# An antibody Fv against 2-C-methyl-D-erythritol 2,4-cyclodiphosphate synthase

The surface this antibody covers centres on one helix of a bacterial enzyme, 2-C-methyl-D-erythritol 2,4-cyclodiphosphate synthase. It takes in the loop leading into that helix, the end of a neighbouring helix and a little strand, mixing charged side chains with nonpolar patches.

Target sequence: MADIPPIRIGQGFDVHVFGEGDHVMLGGVRVPHERGVVAHSDGDVALHALCDAILGALALGDIGVHFPPSDERWRGADSLGLLRHCVGLAVDRGWRLGNADITVVCERPKVGPHAALMRERIAGACGVGVDAVSVKATTSEKLGFTGRGEGIAAQAVALLVKA

Starting Fv: VH: EVQLVQSGAEVKKPGSSVKVSCKASGYTMRYYDSHWVRQAPGQSLEWIGYIFLPLDKTDYNQKFKNRATLTVDNPTNTAYMELSSLRSEDTAFYYCVNLIFSLDYWGQGTLVTVSS VL: DIQLTQSPSTLSASVGDRVTITCRASESLIGFPFFSPTWFQQKPGKAPKLLMYAVSILASGVPSRFSGSGSGTEFTLTISSLQPDDFATYYCQQLSNGRWSFGQGTKVEVK

Co-folded model of the target and the binder:
Amino acid sequence: MADIPPIRIGQGFDVHVFGEGDHVMLGGVRVPHERGVVAHSDGDVALHALCDAILGALALGDIGVHFPPSDERWRGADSLGLLRHCVGLAVDRGWRLGNADITVVCERPKVGPHAALMRERIAGACGVGVDAVSVKATTSEKLGFTGRGEGIAAQAVALLVKA
Amino acid sequence: EVQLVQSGAEVKKPGSSVKVSCKASGYTMRYYDSHWVRQAPGQSLEWIGYIFLPLDKTDYNQKFKNRATLTVDNPTNTAYMELSSLRSEDTAFYYCVNLIFSLDYWGQGTLVTVSS
Amino acid sequence: DIQLTQSPSTLSASVGDRVTITCRASESLIGFPFFSPTWFQQKPGKAPKLLMYAVSILASGVPSRFSGSGSGTEFTLTISSLQPDDFATYYCQQLSNGRWSFGQGTKVEVK
């Protein structure tokens, strides 16, 4: 039986429906938009997907297990704080983030103009260099709930390395 | 319930050091930023710095950068603030403050008096 | 670092008065960090007590006569009808990137 390398991968996926508001939180950045999202926290779909990726790599479940909506302490929570908590769980177990790759799926708002700042904010929260964080966007070609402008989705992949 | 309990009042001489403790209950302190703030009598609140233990990240108000040291002892769930080279103007209430997402939790304060 | 300036520094008022305290930031606080500014109430000999966060969200147990508003660099705390329990010093706080600043305080005292 071959030895398993001292790496772990995780994947996360999150979705929020559009609702009232004038902005969307994405990657720790306030992005102007004609609508907001419906969420208990600040609704940052990109950071929630990354949290799930980190938790998944640790086999610790998902964001809802660690930050249940019934706990008033996260009402309106800053998702960079949730991410830092997940990083703390990884470090406790002898792991650190190697790199992360995030894809936001939405017709609007446009993510590209904000991606550099998103990468900086995520890298800071994870304790890594900016070159370890990728933030990308795509439309769904007007197909499905994202294509109809009903909400925003994000996927994230995280590589953890033995610290 | 979330609670922060600080060590008792201290009387110190100029040039010495003080170490104030802050024991947390009701949550695991190291997953959040541990901040310290002081208030001289009759003065405004003054931020000293913070520590985020998992990344060994500290950041300090420039005023205190070379004199303050912040640590967290994970087994005892206790944060510490050490201030060296004490002067009379360091006489103040020292508070530990933990931000659990949107909510600030404050310790009861520790009076440090610096006098000859 | 972001500096916060409160006005007025001292305010004399009577029970029932509408009181407004202003906090001005040296840089825009819109969206970063999400929870700025925060307001605290402090009475003599006591630790500061959380009053309001995220510009306008009341902390648990805070009466509805307190409200907050503002955006960008200018924010206000309003007490719609001052009560005897409201004579205290009020501070605003910002939390940008983990680096905190406080306003110099506004003392609300009996006229």

Binder residues carry the prefix HC (heavy chain) or LC (light chain), and residues without a prefix belong to the target. Numbering is sequential along each chain. All structures and outcomes here are computed predictions, plausible but untested by experiment.

At the start, HC Y31 lies against H85, G88, L89 and D92, while HC R30 and HC D33 form salt bridges with D92 and R84. HC F101 rests among F67, W74, A77, G81 and L82. Each mutant is made from, and compared with, the best design so far, called the incumbent.

## 1. LC P33S

Here is what LC P33S does to this binder: it raises predicted affinity. The proline in CDR-L1 has no lasting contact with the target, and the serine only grazes D78 and R121. Such light contacts explain little, but removing the proline ring frees the backbone, which may let the loop settle more comfortably. The mutant becomes the incumbent.

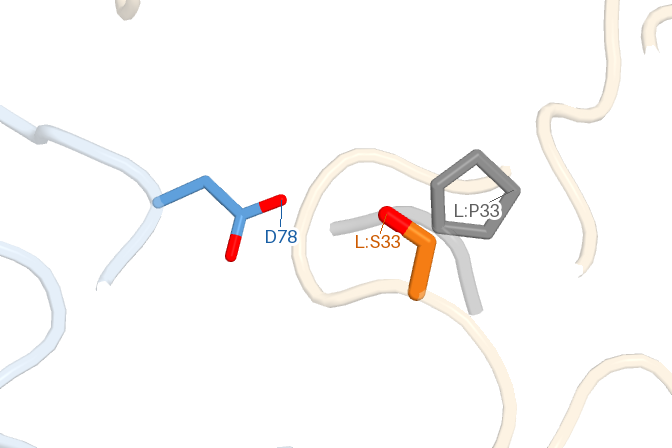
LC P33S is shown near D78, with the old side chain in gray, the new one in orange and target residues in blue. Here and below, any dashes link polar atoms that lie close in one sampled model; the text counts only contacts that most of the models share.

## 2. HC Y27R, HC L103V, LC V55Y

The mutant with HC Y27R, HC L103V and LC V55Y is predicted to bind less avidly than the incumbent. HC 27 trades a light touch on R73 for a hydrogen bond to the G127 backbone. LC Y55 leans on R73 and W74, which the valine did not reach, and HC 103 has no steady contact either way. The binder also adopts a different pose, so the new contacts may come at the expense of the original fit. The incumbent stays.

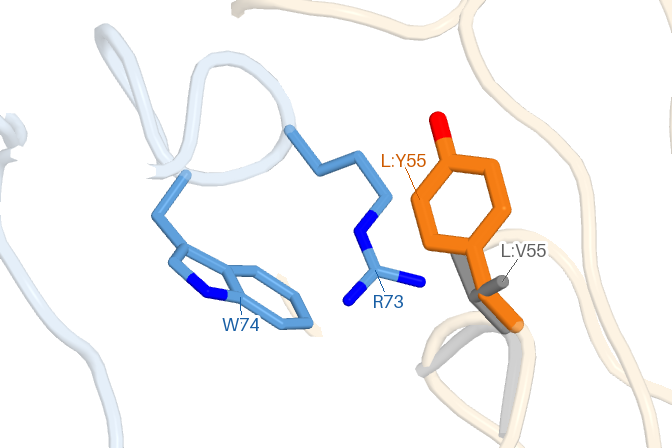
LC V55Y is shown with R73 and W74, the old binder laid onto the new pose.

## 3. HC K57E, LC F32Y, LC I57F

Binding is evaluated for HC K57E, LC F32Y and LC I57F, which together help it in the model. In CDR-H2, a lysine with no steady partner becomes a glutamate that forms a salt bridge with R84. LC Y32 brushes R121 as the phenylalanine did, though no longer G28, and LC F57 just reaches R75. Replacing a positive charge with a negative one beside an arginine is the most plausible source of the gain, although it is not tested alone. All three substitutions are carried forward.

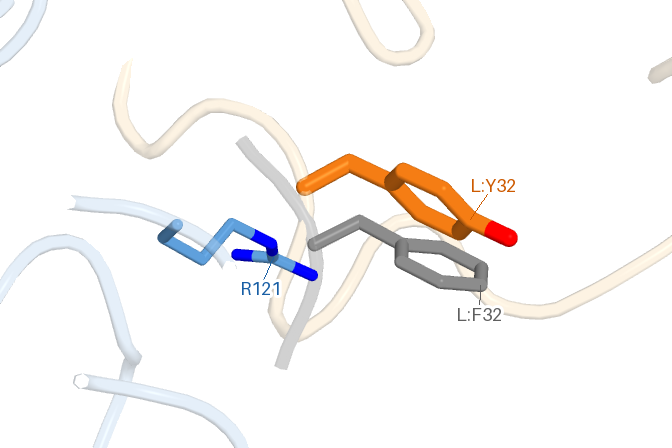
LC F32Y is shown beside R121.

## 4. HC Y31F, LC G31R, LC Y32V, LC F57L

The modelled complex suggests that combining HC Y31F, LC G31R, LC Y32V and LC F57L greatly loosens binding. The pose changes, and HC 31 leaves its helical site and its hydrogen bond to D92 for G61 and V65. LC 31 loses its backbone hydrogen bond to R121, LC R31 and LC V32 merely skim V91, and LC L57 is out of contact. The missing tyrosine hydroxyl and a positive charge introduced near R121 are both possible causes. None is kept.

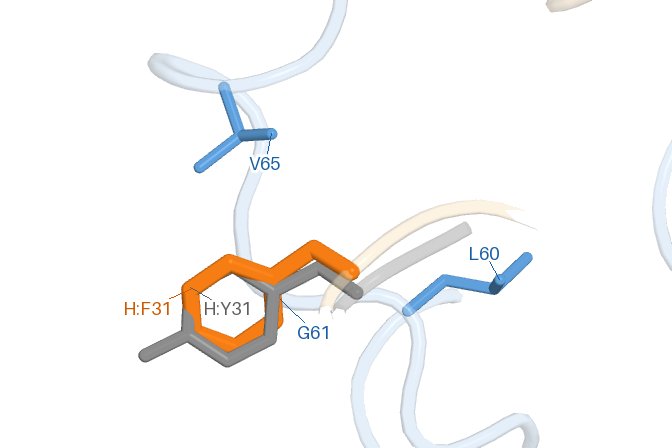
HC Y31F is shown with L60, G61 and V65, the old binder laid onto the new pose.

## 5. LC F34S

LC F34S has this effect on the binder: predicted affinity stays about the same. The phenylalanine in CDR-L1 rests against D42, whereas the serine sits against M25. An aromatic ring is an indifferent partner for a carboxylate, which may be why it can go at so little cost. The incumbent stands.

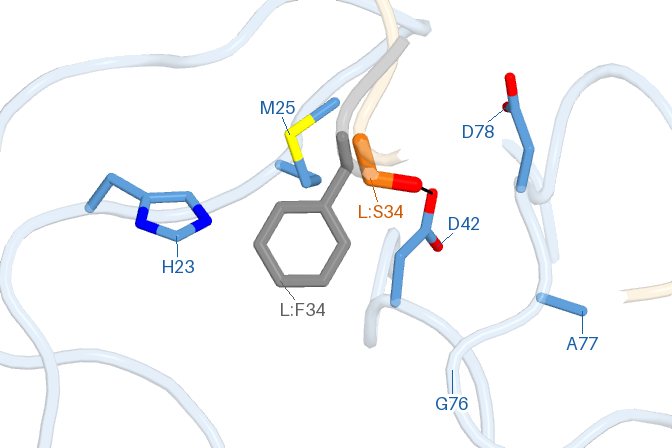
LC F34S is shown among H23, M25, D42, G76, A77 and D78.

## 6. HC Y32F, LC G31E, LC F35N, LC G98L

The mutant carrying HC Y32F, LC G31E, LC F35N and LC G98L is expected to bind more avidly than the incumbent. HC F32 still lies against H85 but gives up the tyrosine's hydrogen bond. LC E31 preserves the backbone hydrogen bond to R121 and brings a complementary charge nearby. LC N35 keeps only a faint contact with D78, where the ring covered G76, A77 and D78, and LC L98 edges up to R84.

Elsewhere, the framework residue LC Y53 gains a hydrogen bond to R75. The benefit may come from a small resettling of the light chain, but no single substitution can be credited. All four enter the incumbent.

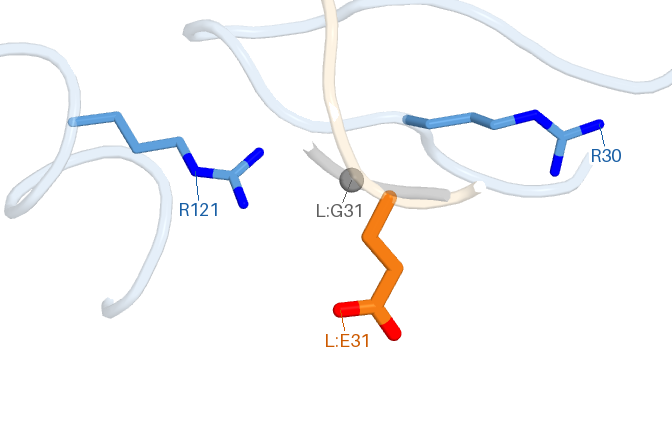
LC G31E is shown with the target's R30 and R121.

## 7. HC F32H, HC E57N, LC E31G

Evaluated together, HC F32H, HC E57N and LC E31G hurt predicted binding. The histidine has only a tenuous hold on H85. HC N57 loses the salt bridge and just grazes R84 and G124, while LC G31 retains the backbone bond to R121. LC Y53 and LC F57 also let go of R75 and G76. Removing acids from beside target arginines plausibly contributes to the loss, and the mutant is set aside.

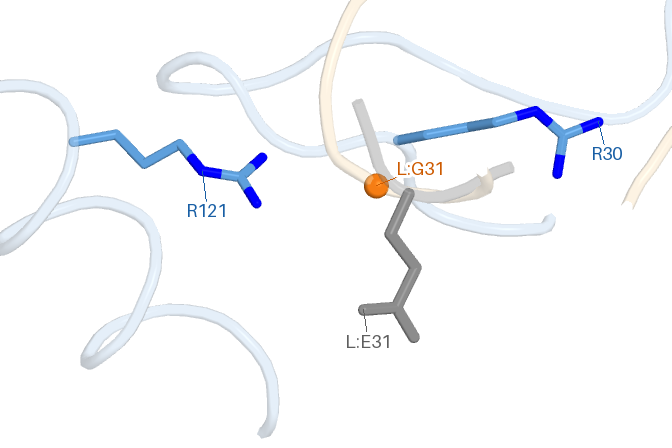
LC E31G is shown with the target's R30 and R121.

## 8. HC R30F, HC Y31F, HC L103I, LC F34V

Modelling suggests that HC R30F, HC Y31F, HC L103I and LC F34V together weaken binding severely. No reliable placement emerges, so only the old contacts can be read. In the incumbent, HC L103 lies against R73 and LC F34 brushes D78. HC R30 and HC Y31 both bond to D92, and phenylalanines can supply neither the charge nor the hydroxyl, which makes this pair the likeliest cause. The incumbent is retained.

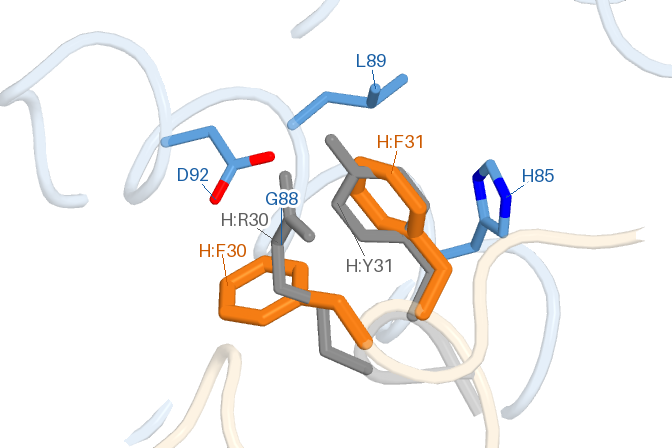
HC Y31F and HC R30F are shown with H85, G88, L89 and D92, the mutant laid onto the earlier design's pose.

## 9. HC F32H, HC S102G, HC L103I, LC F34S

Here is what HC F32H, HC S102G, HC L103I and LC F34S do: they leave predicted affinity roughly unchanged. Contact loosens between HC 32 and H85 and between HC 103 and R73, and HC S102 and LC Y53 lose their hydrogen bonds to R75. In exchange, HC F101 forms a backbone-to-backbone hydrogen bond with D78, while LC S34 meets M25, LC E31 meets L117 and LC N35 closes on D78. Gains and losses appear to cancel, so the incumbent remains.

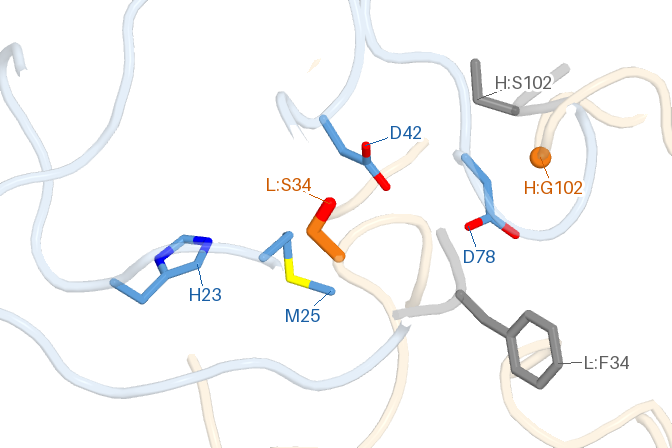
LC F34S and HC S102G are shown with H23, M25, D42 and D78, the old binder laid onto the new pose.

## 10. HC R30K, HC Y31N, HC F32K, LC S60Y

The mutant with HC R30K, HC Y31N, HC F32K and LC S60Y is predicted to bind less tightly than the incumbent. HC K30 maintains the salt bridge with D92, HC K32 hydrogen-bonds to H85, and LC 60 stays clear of the target. HC N31, however, contacts only G88, surrendering H85, L89 and the hydrogen bond to D92. The bond from LC Y53 to R75 also disappears. Asparagine is probably too small to replace a ring that spans the helix face. Nothing is carried forward.

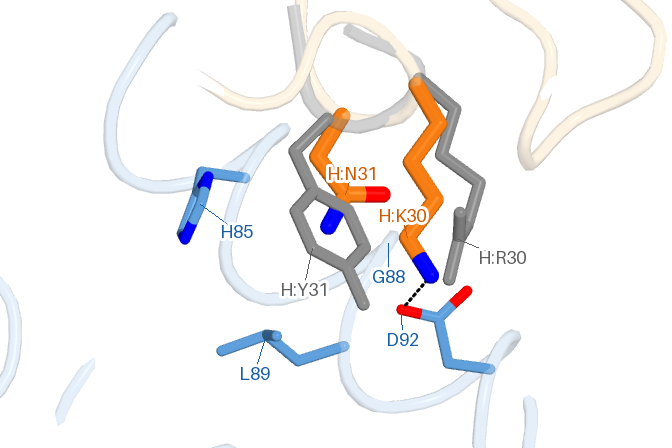
HC Y31N and HC R30K are shown with H85, G88, L89 and D92.

## 11. HC F32H, HC F52Y, LC S33N, LC L58Y

HC F32H, HC F52Y, LC S33N and LC L58Y, assessed together, badly hurt computed binding. HC Y52 stays against R84 and adds a hydrogen bond to its backbone. LC N33 still meets M25, and LC Y58 still brushes R75. Contact with H85 fades, and LC Y53 loses its bond to R75 as LC F57 settles against that residue. Mutant 9 absorbs the same two losses, so the contacts do not explain a drop this large. The incumbent stays.

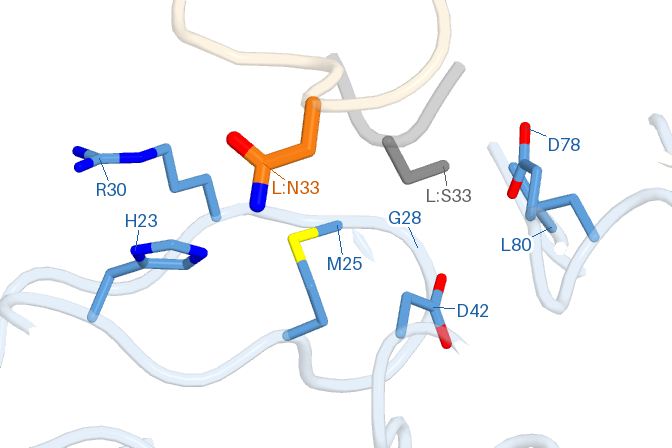
LC S33N is shown among the target's H23, M25, G28, R30, D42, D78 and L80.

## 12. LC F34Y

The modelled complex suggests that LC F34Y does not appreciably change binding. The tyrosine lies more fully against D78 than the phenylalanine does, and HC S102 gains a hydrogen bond to the A77 backbone, but LC F57 leaves G76. As with serine in mutant 5, this position seems to rearrange contacts without net benefit. The substitution is not adopted.

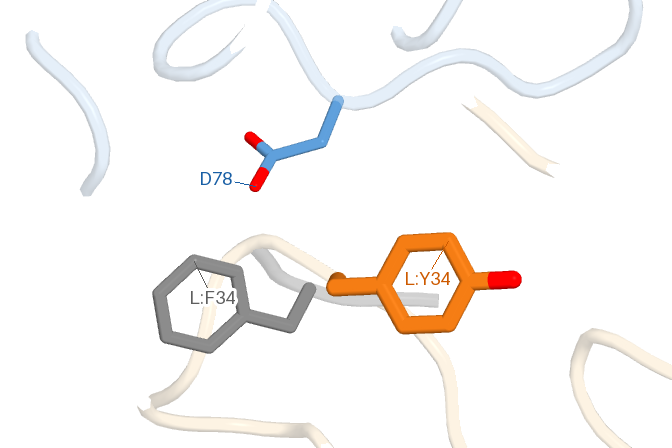
LC F34Y is shown beside D78.

## 13. HC P54A, HC L55Y, HC I100L, LC F34Y

The effect of HC P54A, HC L55Y, HC I100L and LC F34Y is a steep fall in predicted affinity. The model finds no convincing complex. In the incumbent, HC P54 covers G88 and V91, HC L55 nestles against V87, C126 and G127, and HC I100 only skims R73. LC F34Y is neutral alone, so suspicion falls on the heavy chain. Alanine may relax the CDR-H2 turn, and tyrosine may be too bulky for the leucine's niche. The incumbent holds.

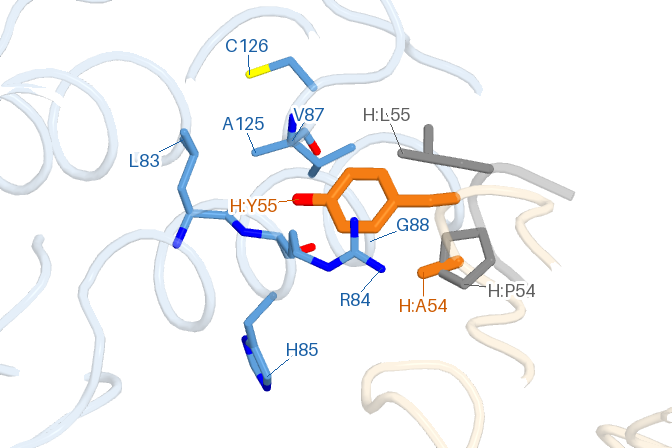
HC L55Y and HC P54A are shown with L83, R84, H85, V87, G88, A125 and C126, the mutant laid onto the earlier design's pose.

## 14. HC D33W, HC F52P, LC E31Q, LC Y53K

The mutant bearing HC D33W, HC F52P, LC E31Q and LC Y53K is expected to bind far less avidly than the incumbent. Its position on the target is too uncertain to describe. The heavy-chain substitutions remove a salt bridge to R84 and the ring that lies against it. LC E31Q removes a negative charge near R121, and LC Y53K replaces a hydrogen-bond partner of R75 with a like charge. Any of these could contribute, and all are dropped.

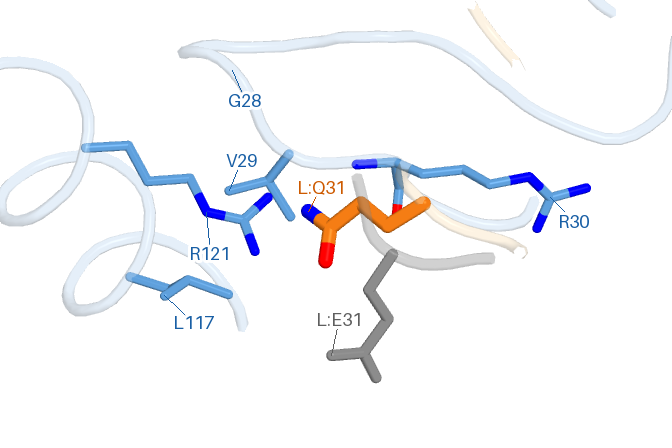
LC E31Q is shown with the target's G28, V29, R30, L117 and R121, the mutant laid onto the earlier design's pose.

## 15. HC L53Q

Binding is evaluated for HC L53Q, which neither helps nor hurts it in the model. Although its neighbours in CDR-H2 lie on the target, neither leucine nor glutamine makes a lasting contact here, which probably explains the tolerance. The incumbent keeps its leucine.

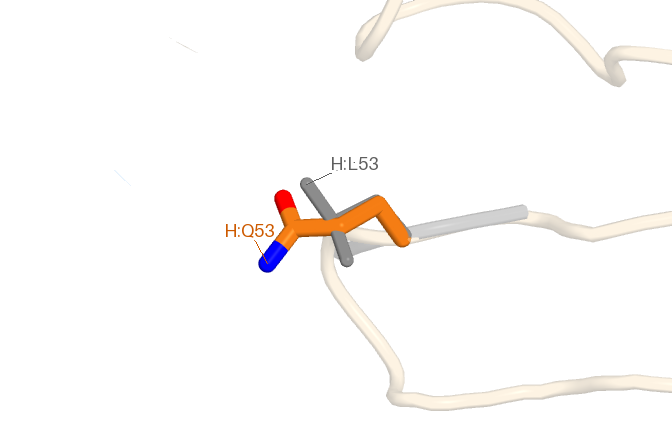
HC L53Q is shown, with no target residue close enough to be drawn.

## 16. HC L99R

Modelling suggests that HC L99R leaves binding much as it is. Neither side chain at this CDR-H3 position engages the target steadily. Elsewhere, LC E31 exchanges its backbone hydrogen bond to R121 for a salt bridge, and LC F57 loses G76. These shifts seem to balance, and the incumbent is unchanged.

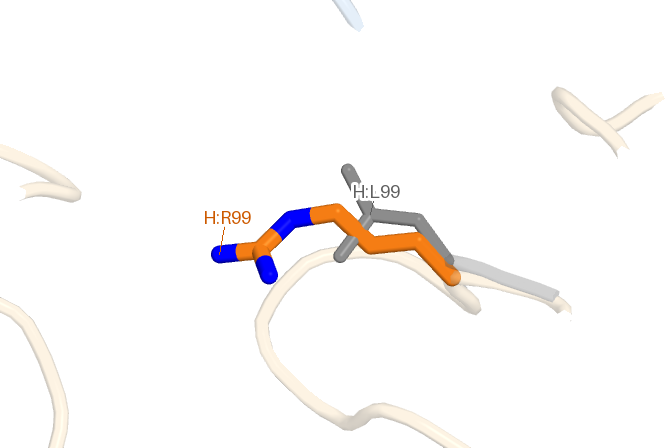
HC L99R is shown, with no target residue near enough to appear.

## The final design

The best design is mutant 6, which carries HC Y32F and HC K57E together with LC G31E, LC F32Y, LC P33S, LC F35N, LC I57F and LC G98L. It is predicted to bind far better than the starting Fv, and its interface is modelled with confidence.

Final sequence: VH: EVQLVQSGAEVKKPGSSVKVSCKASGYTMRYFDSHWVRQAPGQSLEWIGYIFLPLDETDYNQKFKNRATLTVDNPTNTAYMELSSLRSEDTAFYYCVNLIFSLDYWGQGTLVTVSS VL: DIQLTQSPSTLSASVGDRVTITCRASESLIEYSFNSPTWFQQKPGKAPKLLMYAVSFLASGVPSRFSGSGSGTEFTLTISSLQPDDFATYYCQQLSNLRWSFGQGTKVEVK

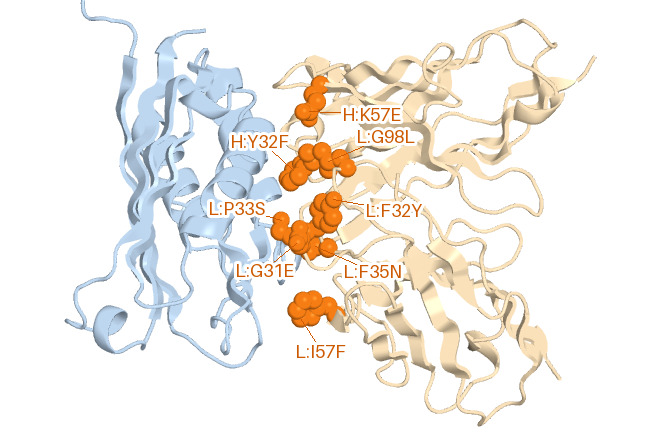
The whole final complex is shown with the target in pale blue, the binder in pale orange and the side chains that differ from the start as orange spheres.

## What this target wants from a binder

The predictions favor a heavy chain that matches the helix from R84 to D92 in both charge and shape. R84 suits acids at HC 33 and HC 57 and a phenylalanine at HC 52. D92 suits a positive charge at HC 30 and the hydroxyl of HC Y31, whose ring spans H85, G88 and L89. Every mutant that replaces this tyrosine fares worse, though none changes it alone. HC P54 and HC L55 provide compact nonpolar cover around V87, G88 and V91. HC F101, never varied, occupies the patch beside F67 and W74.

In the light chain, the predictions favor serine over proline at LC 33. The best design also places an acid at LC 31 near R121 and LC Y53 within hydrogen-bonding reach of R75. LC 34, HC 53 and HC 99 accept the single substitutions tried without reward.

The modelled outcomes argue against stripping the polar partners of R84 and D92, placing positive charges near the target's arginines, and reshaping the CDR-H2 residues that lie on the helix. These lessons rest on combined substitutions, so they are firmer for groups of positions than for any one residue.